Q: The target is the phosphorelay protein luxU from Vibrio, and the binder is a nanobody. Each chain is numbered sequentially from its first residue.
Target sequence: MAESYLELTKLEQLKVQVGEAMFPTLLGLFKQELNEYREQLVGGDAEQIGRICHAIKGSAPSFGAKPLTQLATEMDLLFKSGRKEELQQQVPQLLEMLSNTEQGVNKLL
Starting nanobody, the first baseline: QVQLVESGGGLVQAGGSLRLSCAASERSSGLYVVGWFRQAPGKEREFVAAINLVLDSTDYADSVKGRFTISRDNNKNTISLQMNSLKPEDTAVYYCAARRQIFGPLDAEDFEHWGQGTQVTVSS

Predicted structure:
């Protein structure tokens, strides 16, 4: 089971790329990144939400976080299209996805 | 709040060298990719070089490969850009930039923190 939030095949590819010694460190840093995004989203305006979605879109694929990547990509499009009300409406779903992805990372540590 | 301060710019003849430095105003913990960008008058800011402090890897724009070297000075918590064999087309304001994300593209929009810039002028 590739945990519904993390693709294990991508994580194995990352582990091979960086080595077994570095892999847990990278997972820990990714977990910290996800937690910080959740904190920043509380009370954030559309500009802050857009920046976070752009950052997730850039970083999450390397960790195999496909559902998170897909949601952030959709939200980044909403922001760049000026659809700020719709962007704000998606924030609860993004917060939940960040939490679930972080929990998936915790199971691997 | 992180502030990045560049230094080392100046005027130099073609073929010469300069060394730029980038220092953080506070601890650099949590800023894992540091890069240099440059902007000539009337042009867009372009990528020059970056160092990934977690993976110990470097990347360079094709136009500077073999001439520029980005490196970390662990004793001073600074990132340096050694620029050799300088050409007039290297004339620009050079900016230090940093971000938290370890992975991702190296475009200007992918960096969170920016310095004020330092002028490099290469005369013929």
């Amino acid at each position: 089971m590739a945990e519904s939030y993390l693709e294990l095949t991508k994580l194995e590819q990352l582990k091979v790329q960086v080595g077994e010694a570095m892999f847990p460190t990278l997972l820990g840093l990714f977990k910290q990144e996800l937690n910080e995004y959740r904190e920043q989203l509380v009370g954030g305006d559309a500009e802050q939400i857009g920046r976070i979605c752009h950052a997730i879109k850039g970083s999450a694929p390397s960790f195999g976080a496909k559902p998170l990547t897909q949601l952030a990509t959709e939200m980044d499009l909403l922001f760049k299209s000026g659809r700020k009300e719709e962007l704000q409406q998606q924030v609860p779903q993004l917060l939940e996805m960040l939490s679930n992805t972080e929990q998936g990372v915790n199971k691997l540590l | 709040q992180v502030q990045l301060v560049e230094s080392g710019g100046g005027l130099v003849q073609a073929g010469g060298s300069l060394r730029l430095s980038c220092a953080a105003s506070e601890r650099s913990s949590g800023l894992y990719v540091v890069g240099w960008f440059r902007q000539a008058p009337g042009k867009e800011r372009e990528f020059v070089a970056a160092i990934n402090l977690v993976l110990d890897s470097t990347d360079y724009a094709d136009s500077v490969k073999g001439r520029f070297t980005i490196s970390r000075d662990n004793n001073k918590n600074t990132i340096s850009l050694q620029m050799n064999s300088l050409k007039p087309e290297d004339t620009a304001v050079y900016y230090c930039a940093a971000r938290r994300q370890i992975f991702g593209p190296l475009d200007a929009e992918d960096f969170e923190h920016w310095g004020q810039g330092t002028q490099v002028t290469v005369s013929s």
Every structure and every outcome discussed here comes from computation; no assay has measured any of it. The first mutant carries L55W. In the baseline, L55 in CDR2 packs against the target's L26. What does the edit do?

A: Computed binding goes down sharply, so the baseline stands. The mutant's predicted pose is too uncertain to read contacts from. Tryptophan is still nonpolar but much bulkier than leucine, so a likely reason is that the space beside L26 doesn't suit its size.

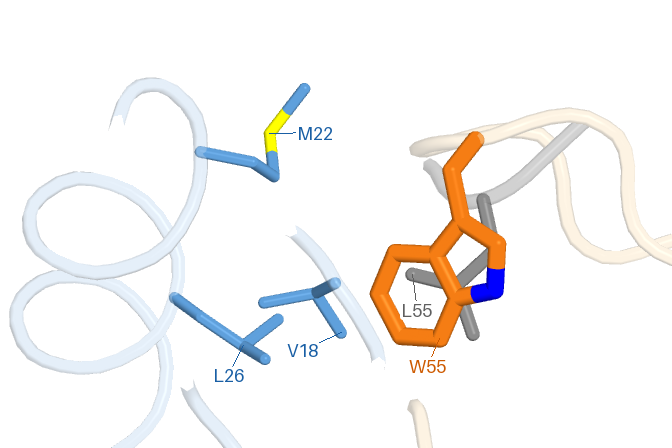
Close-up of L55W, with the old side chain in gray, the new one in orange and the target's V18, M22 and L26 in blue. Each close-up shows one of several predicted models, with close polar atoms joined by dashes; the text counts only contacts that most of the models share.

Q: Next, three CDR3 edits together: R100K + I102T + G104A. R100 forms a salt bridge with the target's E36, I102 packs on its L26 and L29, and G104 only grazes its G58. How does this mutant fare?

A: Its predicted affinity is lower, and the baseline is kept. K100 still pairs with E36, A104 now packs on G58, and the binder's Q101 gains an H-bond to S59. T102, however, keeps L26 and loses L29. Threonine is more polar than isoleucine, which may weaken this greasy contact, though the three edits can't be separated.

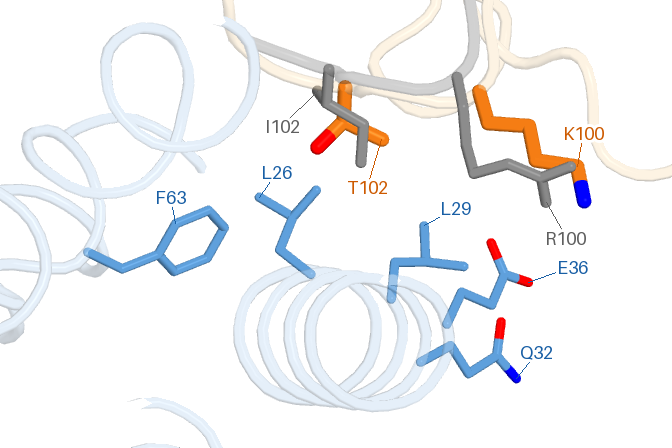
Close-up of I102T and R100K beside the target's L26, L29, Q32, E36 and F63.

Q: What about L55S + R100Q + P105D? L55 sits against the target's L26, R100 is paired with E36, and P105 has only a marginal contact with G58.

A: The combination is predicted to be badly damaging, and the baseline doesn't change. No new contacts can be trusted in the model. Serine is small and polar where leucine was greasy, and glutamine lacks the charge that arginine offers E36. Either loss could contribute, but the mutant doesn't say how much.

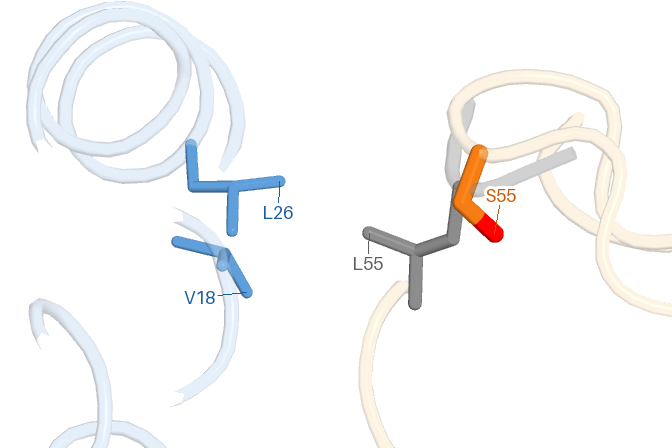
Close-up of L55S laid onto the baseline's pose, with the target's V18 and L26.

Q: Now Y32V + F103H + D110V. Y32 in CDR1 packs on the target's L29. F103 in CDR3 reaches L14, L26, S62 and F63, and D110 H-bonds to H54.

A: Computed binding falls a long way, so this mutant is dropped. Its interface isn't predicted clearly enough to describe. One plausible factor is that valine can't form the side-chain H-bond that aspartate can offer H54. The blame can't be assigned among three edits.

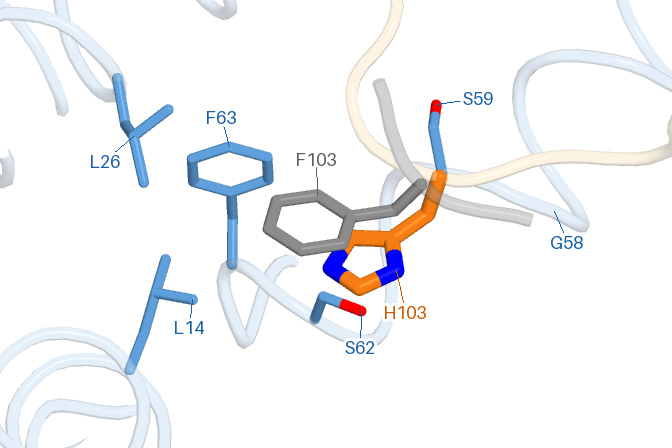
Close-up of F103H with the target's L14, L26, G58, S59, S62 and F63.

Q: Y32D + F103W + G104Y alters two of the same positions. The baseline's Y32 lies on the target's L29, F103 spans L14, L26, S62 and F63, and G104 has a faint contact with G58. What is the result?

A: Predicted affinity is much lower, and the baseline remains. Again the model gives no dependable contacts. The edits put a negative charge where tyrosine met L29 and add bulk at both CDR3 positions. Charge and crowding are both reasonable suspects, with nothing here to tell them apart.

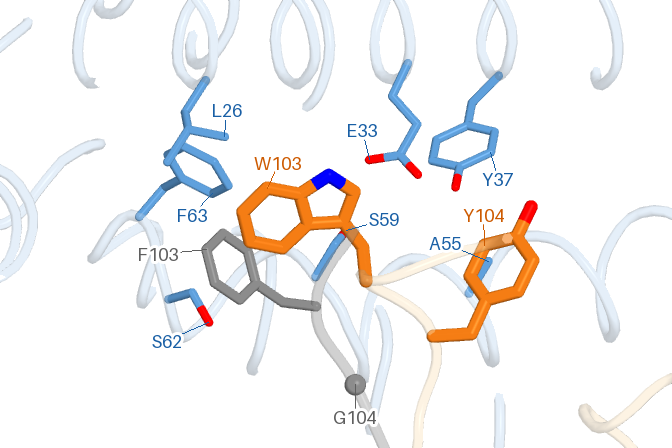
Close-up of F103W and G104Y with the target's L26, E33, Y37, A55, S59, S62 and F63.

Q: I102A is a single edit. I102 packs on the target's L26 and L29. Is alanine enough there?

A: Not according to the prediction: computed binding drops steeply, and the baseline keeps its isoleucine. The new pose is unreliable, but only one residue has changed, so the loss belongs to this edit. Alanine is nonpolar but small, and probably covers too little of the two leucines.

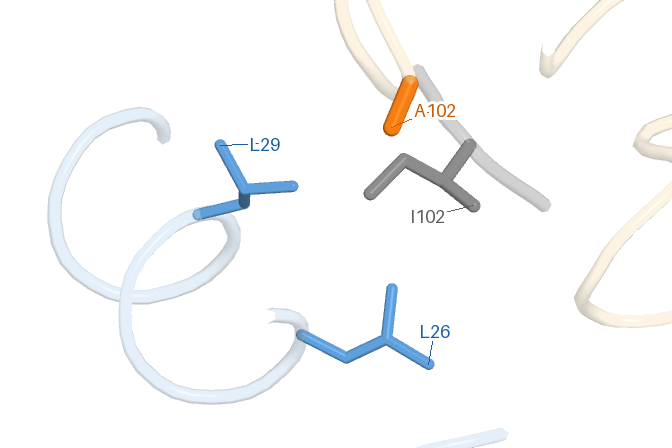
Close-up of I102A with the target's L26 and L29.

Q: Consider R100Y + I102V + F103N. The residues replaced are the partner of the target's E36, the one resting on L26 and L29, and the one covering L14, L26, S62 and F63.

A: This mutant is predicted to be severely damaging, so the baseline stays. No contact in it can be read with confidence. Tyrosine gives up the positive charge facing E36, and asparagine puts a polar group among mostly nonpolar neighbors. Those are likelier problems than the mild change from isoleucine to valine, but the mutant doesn't test them separately.

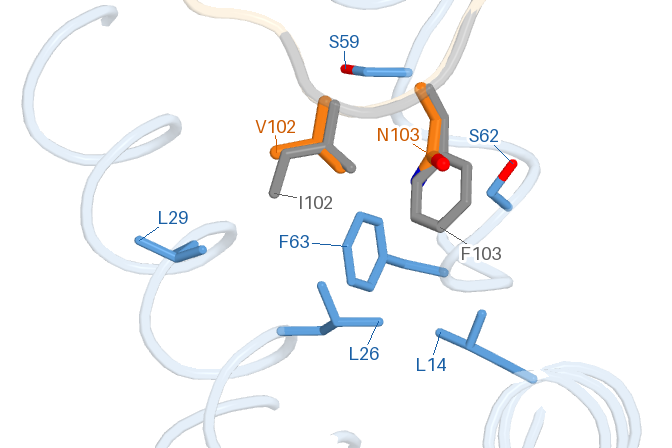
Close-up of F103N and I102V laid onto the baseline's pose, with the target's L14, L26, L29, S59, S62 and F63.

Q: V54I + F103P + P105L comes next. V54 in CDR2 packs on the target's L29, F103 covers L14, L26, S62 and F63, and P105 just meets G58.

A: Computed binding goes down by a large margin, and the baseline is unchanged. The model doesn't settle on a trustworthy interface. Proline is smaller than phenylalanine and has no aromatic ring, so lost cover at 103 is a fair guess. V54I and P105L can't be judged from this mutant.

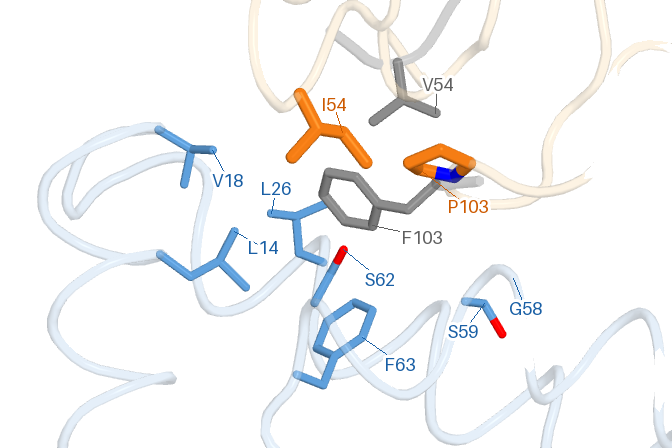
Close-up of F103P and V54I with the target's L14, V18, L26, G58, S59, S62 and F63.

Q: G30D changes one CDR1 residue that has no steady contact with the target. Does it matter?

A: It is predicted to be damaging, though less drastically than many other mutants, and the baseline holds. The contacts don't explain why: G30 had none to lose, and those of D30 can't be read reliably. The edit adds a negative charge and a side chain, but which of these matters is unknown.

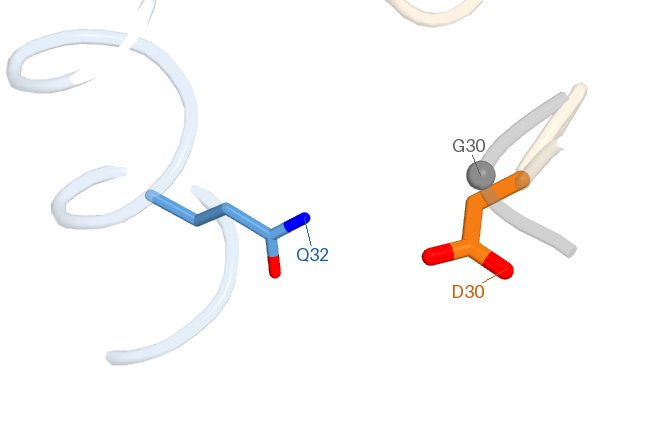
Close-up of G30D with the target's Q32.

Q: F103I + G104A + E109Y is another CDR3 set. F103 packs on the target's L14, L26, S62 and F63, G104 barely reaches G58, and E109 packs on H54.

A: This one is predicted to be tolerated: affinity comes out about level, so the baseline isn't replaced. I103 keeps S62 and F63 but gives up L14 and L26. A104 still only brushes G58, and Y109 still packs on H54. Elsewhere L55 gains V18, and Q101 gains an H-bond to S59. These gains may offset the contacts lost at 103.

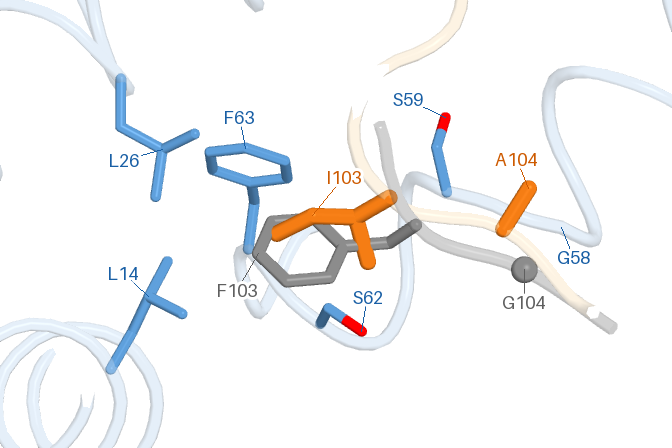
Close-up of F103I and G104A with the target's L14, L26, G58, S59, S62 and F63.

Q: F103L is tried alone. The phenylalanine still packs on the target's L14, L26, S62 and F63. What does leucine do in its place?

A: Predicted affinity is higher, and F103L becomes part of the baseline. L103 keeps L14, S62 and F63 and lets go of L26, while the binder's I102 now also packs on F63. Leucine is smaller than phenylalanine but still nonpolar, so it may simply suit this space better. The contact changes alone don't prove that.

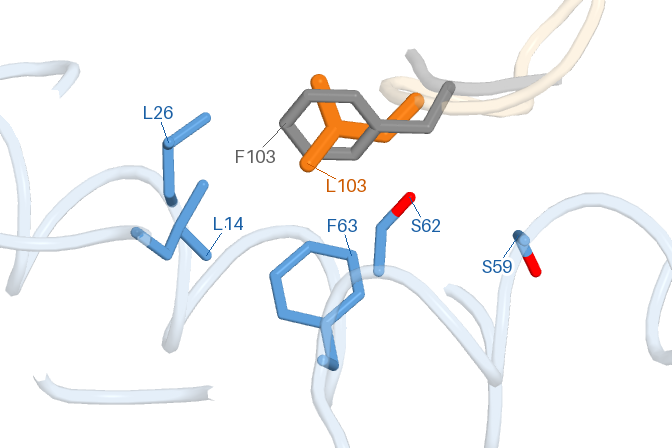
Close-up of F103L with the target's L14, L26, S59, S62 and F63.

Q: With L103 in the baseline, touching the target's L14, S62 and F63, the next mutant is L103S.

A: Computed binding collapses relative to the new baseline, which keeps its leucine. The mutant's contacts can't be resolved. This is a single edit, so the loss is its own. Serine is smaller and polar, and likely a poor substitute beside L14 and F63.

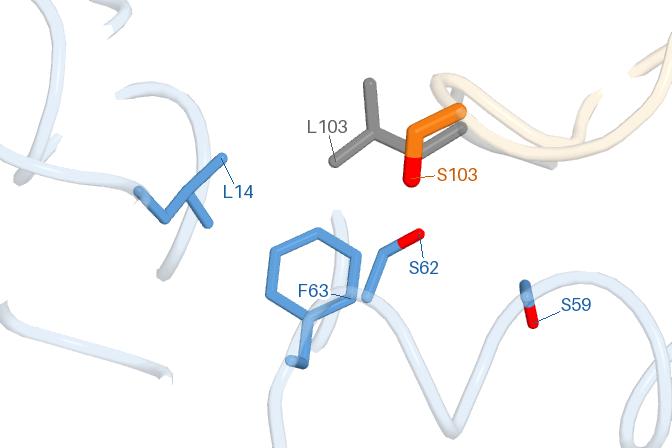
Close-up of L103S laid onto the baseline's pose, with the target's L14, S59, S62 and F63.

Q: L55M + I102G + D110E spans two loops. In the current baseline L55 packs on the target's V18, M22 and L26, I102 on L26, L29 and F63, and D110 H-bonds to H54.

A: The mutant is predicted to be heavily damaging, and the baseline survives. Its pose is too uncertain for a contact list. Glycine removes the whole nonpolar side chain at 102, which probably hurts. The effects of L55M and D110E stay hidden behind it.

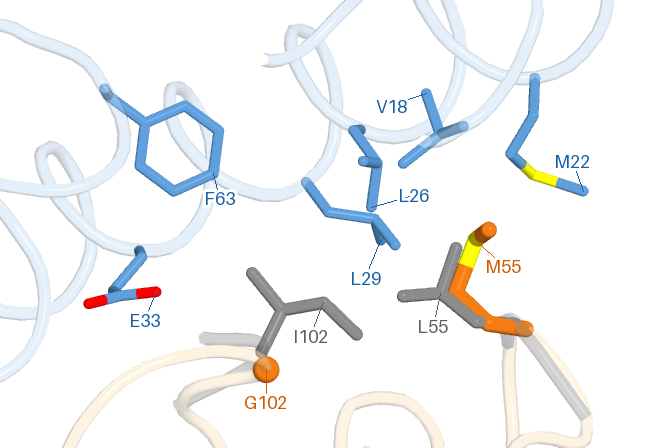
Close-up of I102G and L55M laid onto the baseline's pose, with the target's V18, M22, L26, L29, E33 and F63.

Q: R100G isolates the position that forms the salt bridge with the target's E36. What happens without the side chain?

A: Predicted affinity is lower, a clear loss but not among the largest, and R100 stays in the baseline. G100 has only a slight contact with E33. Glycine has no charge to offer E36, so the missing salt bridge is the natural explanation.

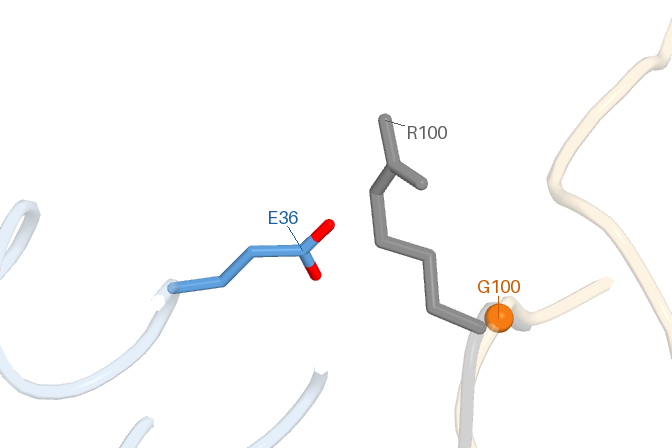
Close-up of R100G with the target's E36.

Q: Y32F + I102G + G104S follows. Y32 packs on the target's L29, I102 on L26, L29 and F63, and G104 has weak contact with G58 and S62.

A: Computed binding goes down greatly, leaving the baseline as it was. The predicted interface is not dependable. Losing the nonpolar side chain at 102 is again a likely contributor. Y32F keeps the aromatic ring, but its own effect can't be extracted.

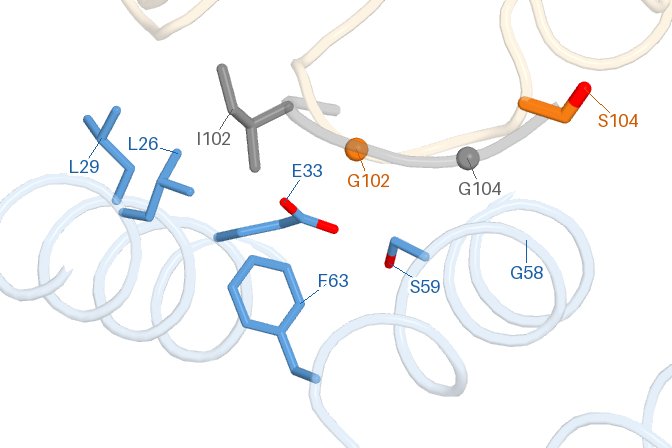
Close-up of I102G and G104S laid onto the baseline's pose, with the target's L26, L29, E33, G58, S59 and F63.

Q: I102V + A108V + E112D makes three conservative changes in CDR3. I102 packs on the target's L26, L29 and F63, while A108 and E112 have no steady target contact.

A: The set is predicted to be advantageous, and all three edits join the baseline. V102 holds L26 and L29 but drops F63. V108 and D112 still make no steady contact. Q101 gains an H-bond to Y37 and loses one to the backbone of A55. Valine remains nonpolar and is only slightly smaller than isoleucine, which fits its being accepted. Which edit brings the gain is unknown.

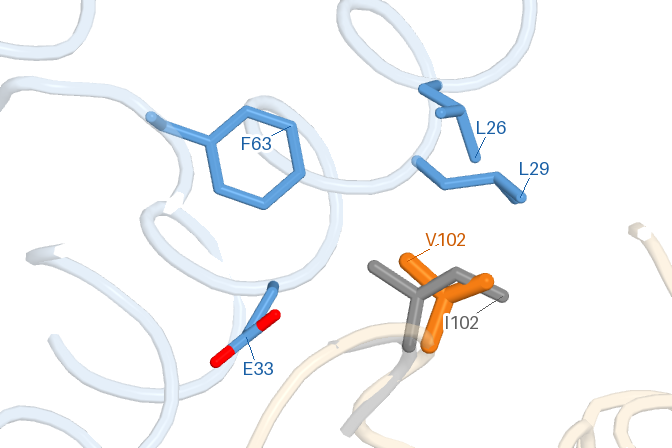
Close-up of I102V with the target's L26, L29, E33 and F63.

Q: On this baseline, D56G + Q101R + L103M. D56 has no steady target contact. Q101 packs on the target's E33 and S59 and H-bonds to Y37, and L103 packs on L14, S62 and F63.

A: Predicted affinity is lower, and the baseline is retained. R101 packs on E33, A55 and S59 but loses the H-bond to Y37. M103 trades L14 for L26, L55 loses M22, and G56 still touches nothing steadily. The lost contacts may outweigh the new ones, but no single edit can be blamed.

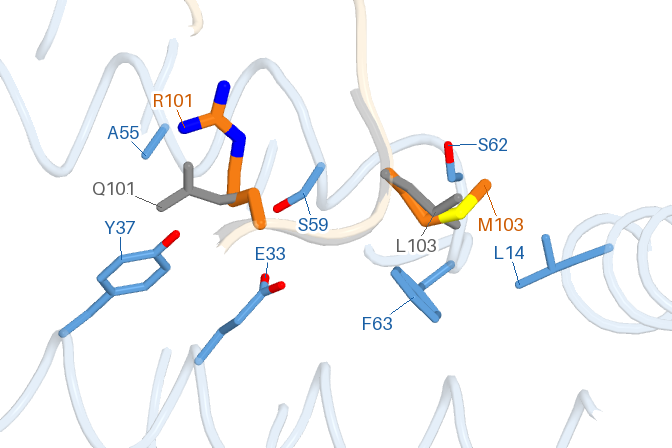
Close-up of L103M and Q101R with the target's L14, E33, Y37, A55, S59, S62 and F63.

Q: D56G + Q101R + L103F shares two of those edits but puts phenylalanine at 103. The baseline contacts are the same: none for D56, E33, S59 and Y37 for Q101, and L14, S62 and F63 for L103.

A: Computed binding drops by a wide margin, so the baseline stands. F103 packs on L14, S59, S62 and F63, and R101 keeps E33 and the H-bond to Y37 but loses S59. G56 remains without steady contact. In CDR2, V54 swaps L29 for V18, and L55 swaps V18 and M22 for Q17, while P105 gains H54. Leucine's move toward a polar glutamine looks unfavorable, so the loss may lie in CDR2 rather than at 103 itself.

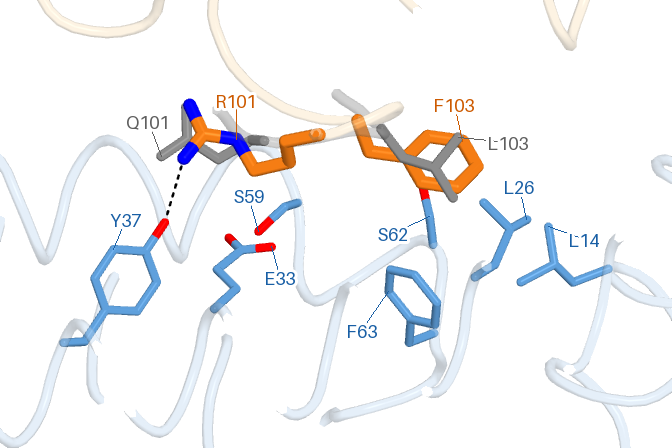
Close-up of L103F and Q101R with the target's L14, L26, E33, Y37, S59, S62 and F63.

Q: V54L + R100W + P105I is the next mutant. V54 packs on the target's M22 and L29, R100 pairs with E36, and P105 packs on G58.

A: It is predicted to be strongly damaging, and the baseline is kept. L54 holds M22 but loses L29. W100 packs on E33, E36 and Y37 without the salt bridge, and I105 makes a backbone-to-backbone H-bond with G58. Q101 gains H-bonds to E33 and to the backbone of A55 but no longer packs on E33 or S59. E109 gains an H-bond to H54, and L55 loses L26. New H-bonds evidently don't rescue the prediction; the missing charge at 100 is one likely cost.

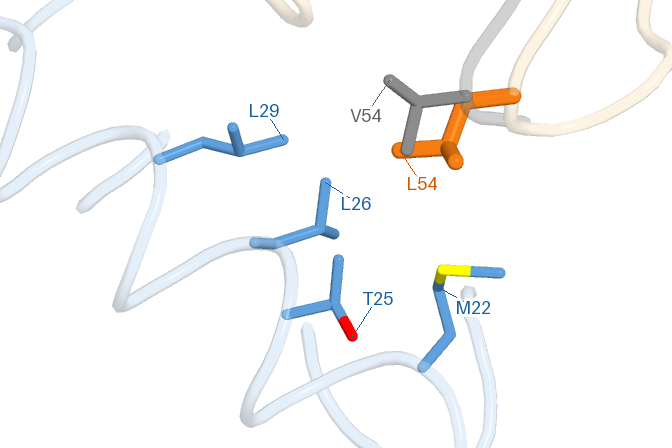
Close-up of V54L with the target's M22, T25, L26 and L29.

Q: Which design is the overall best, and what does it look like?

A: It is the baseline that carries F103L + I102V + A108V + E112D, and its predicted affinity is far higher than the starting design's.
Best design: QVQLVESGGGLVQAGGSLRLSCAASERSSGLYVVGWFRQAPGKEREFVAAINLVLDSTDYADSVKGRFTISRDNNKNTISLQMNSLKPEDTAVYYCAARRQVLGPLDVEDFDHWGQGTQVTVSS

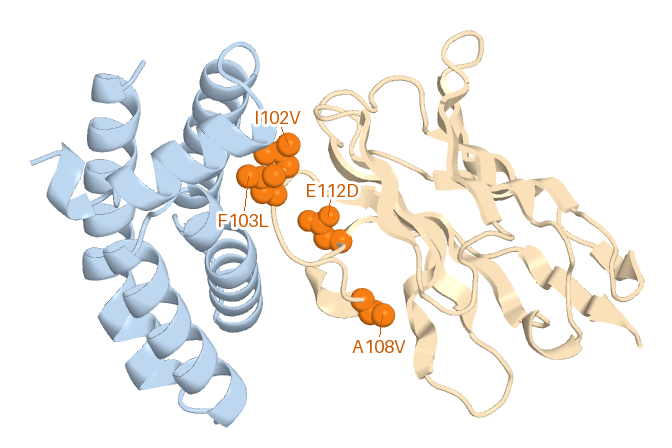
The whole complex of the best design, with the target in pale blue, the binder in pale orange and the side chains that differ from the start as orange spheres.

Q: What, then, does this target want from a binder?

A: The predictions favor a nonpolar CDR3 center with a positive charge beside it. At 102, a branched nonpolar side chain, valine or isoleucine, suits the target's L26 and L29; alanine alone is predicted to be very costly, and the mutants with glycine or threonine also lose. At 103, leucine is favored beside L14, S62 and F63. Serine there is strongly disfavored, and phenylalanine is predicted to be weaker than leucine in the direct swap. Isoleucine is tolerated in company, while the sets with methionine, tryptophan or polar residues do worse.

At 100, arginine's charge answers E36, and removing it is predicted to hurt. Lysine keeps the salt bridge, but appears only in a losing set. At 55, leucine fits V18, M22 and L26, and tryptophan is best avoided.

Other advice is less certain. Y32 on L29, V54 on M22 and L29, Q101 near E33, S59 and Y37, and D110 with H54 are worth keeping, but their replacements were only tried alongside other edits. Position 109 seems more flexible, since tyrosine also packs on H54 in a tolerated set. Finally, a residue without contacts isn't automatically free to change: G30D is predicted to hurt for reasons the contacts don't show.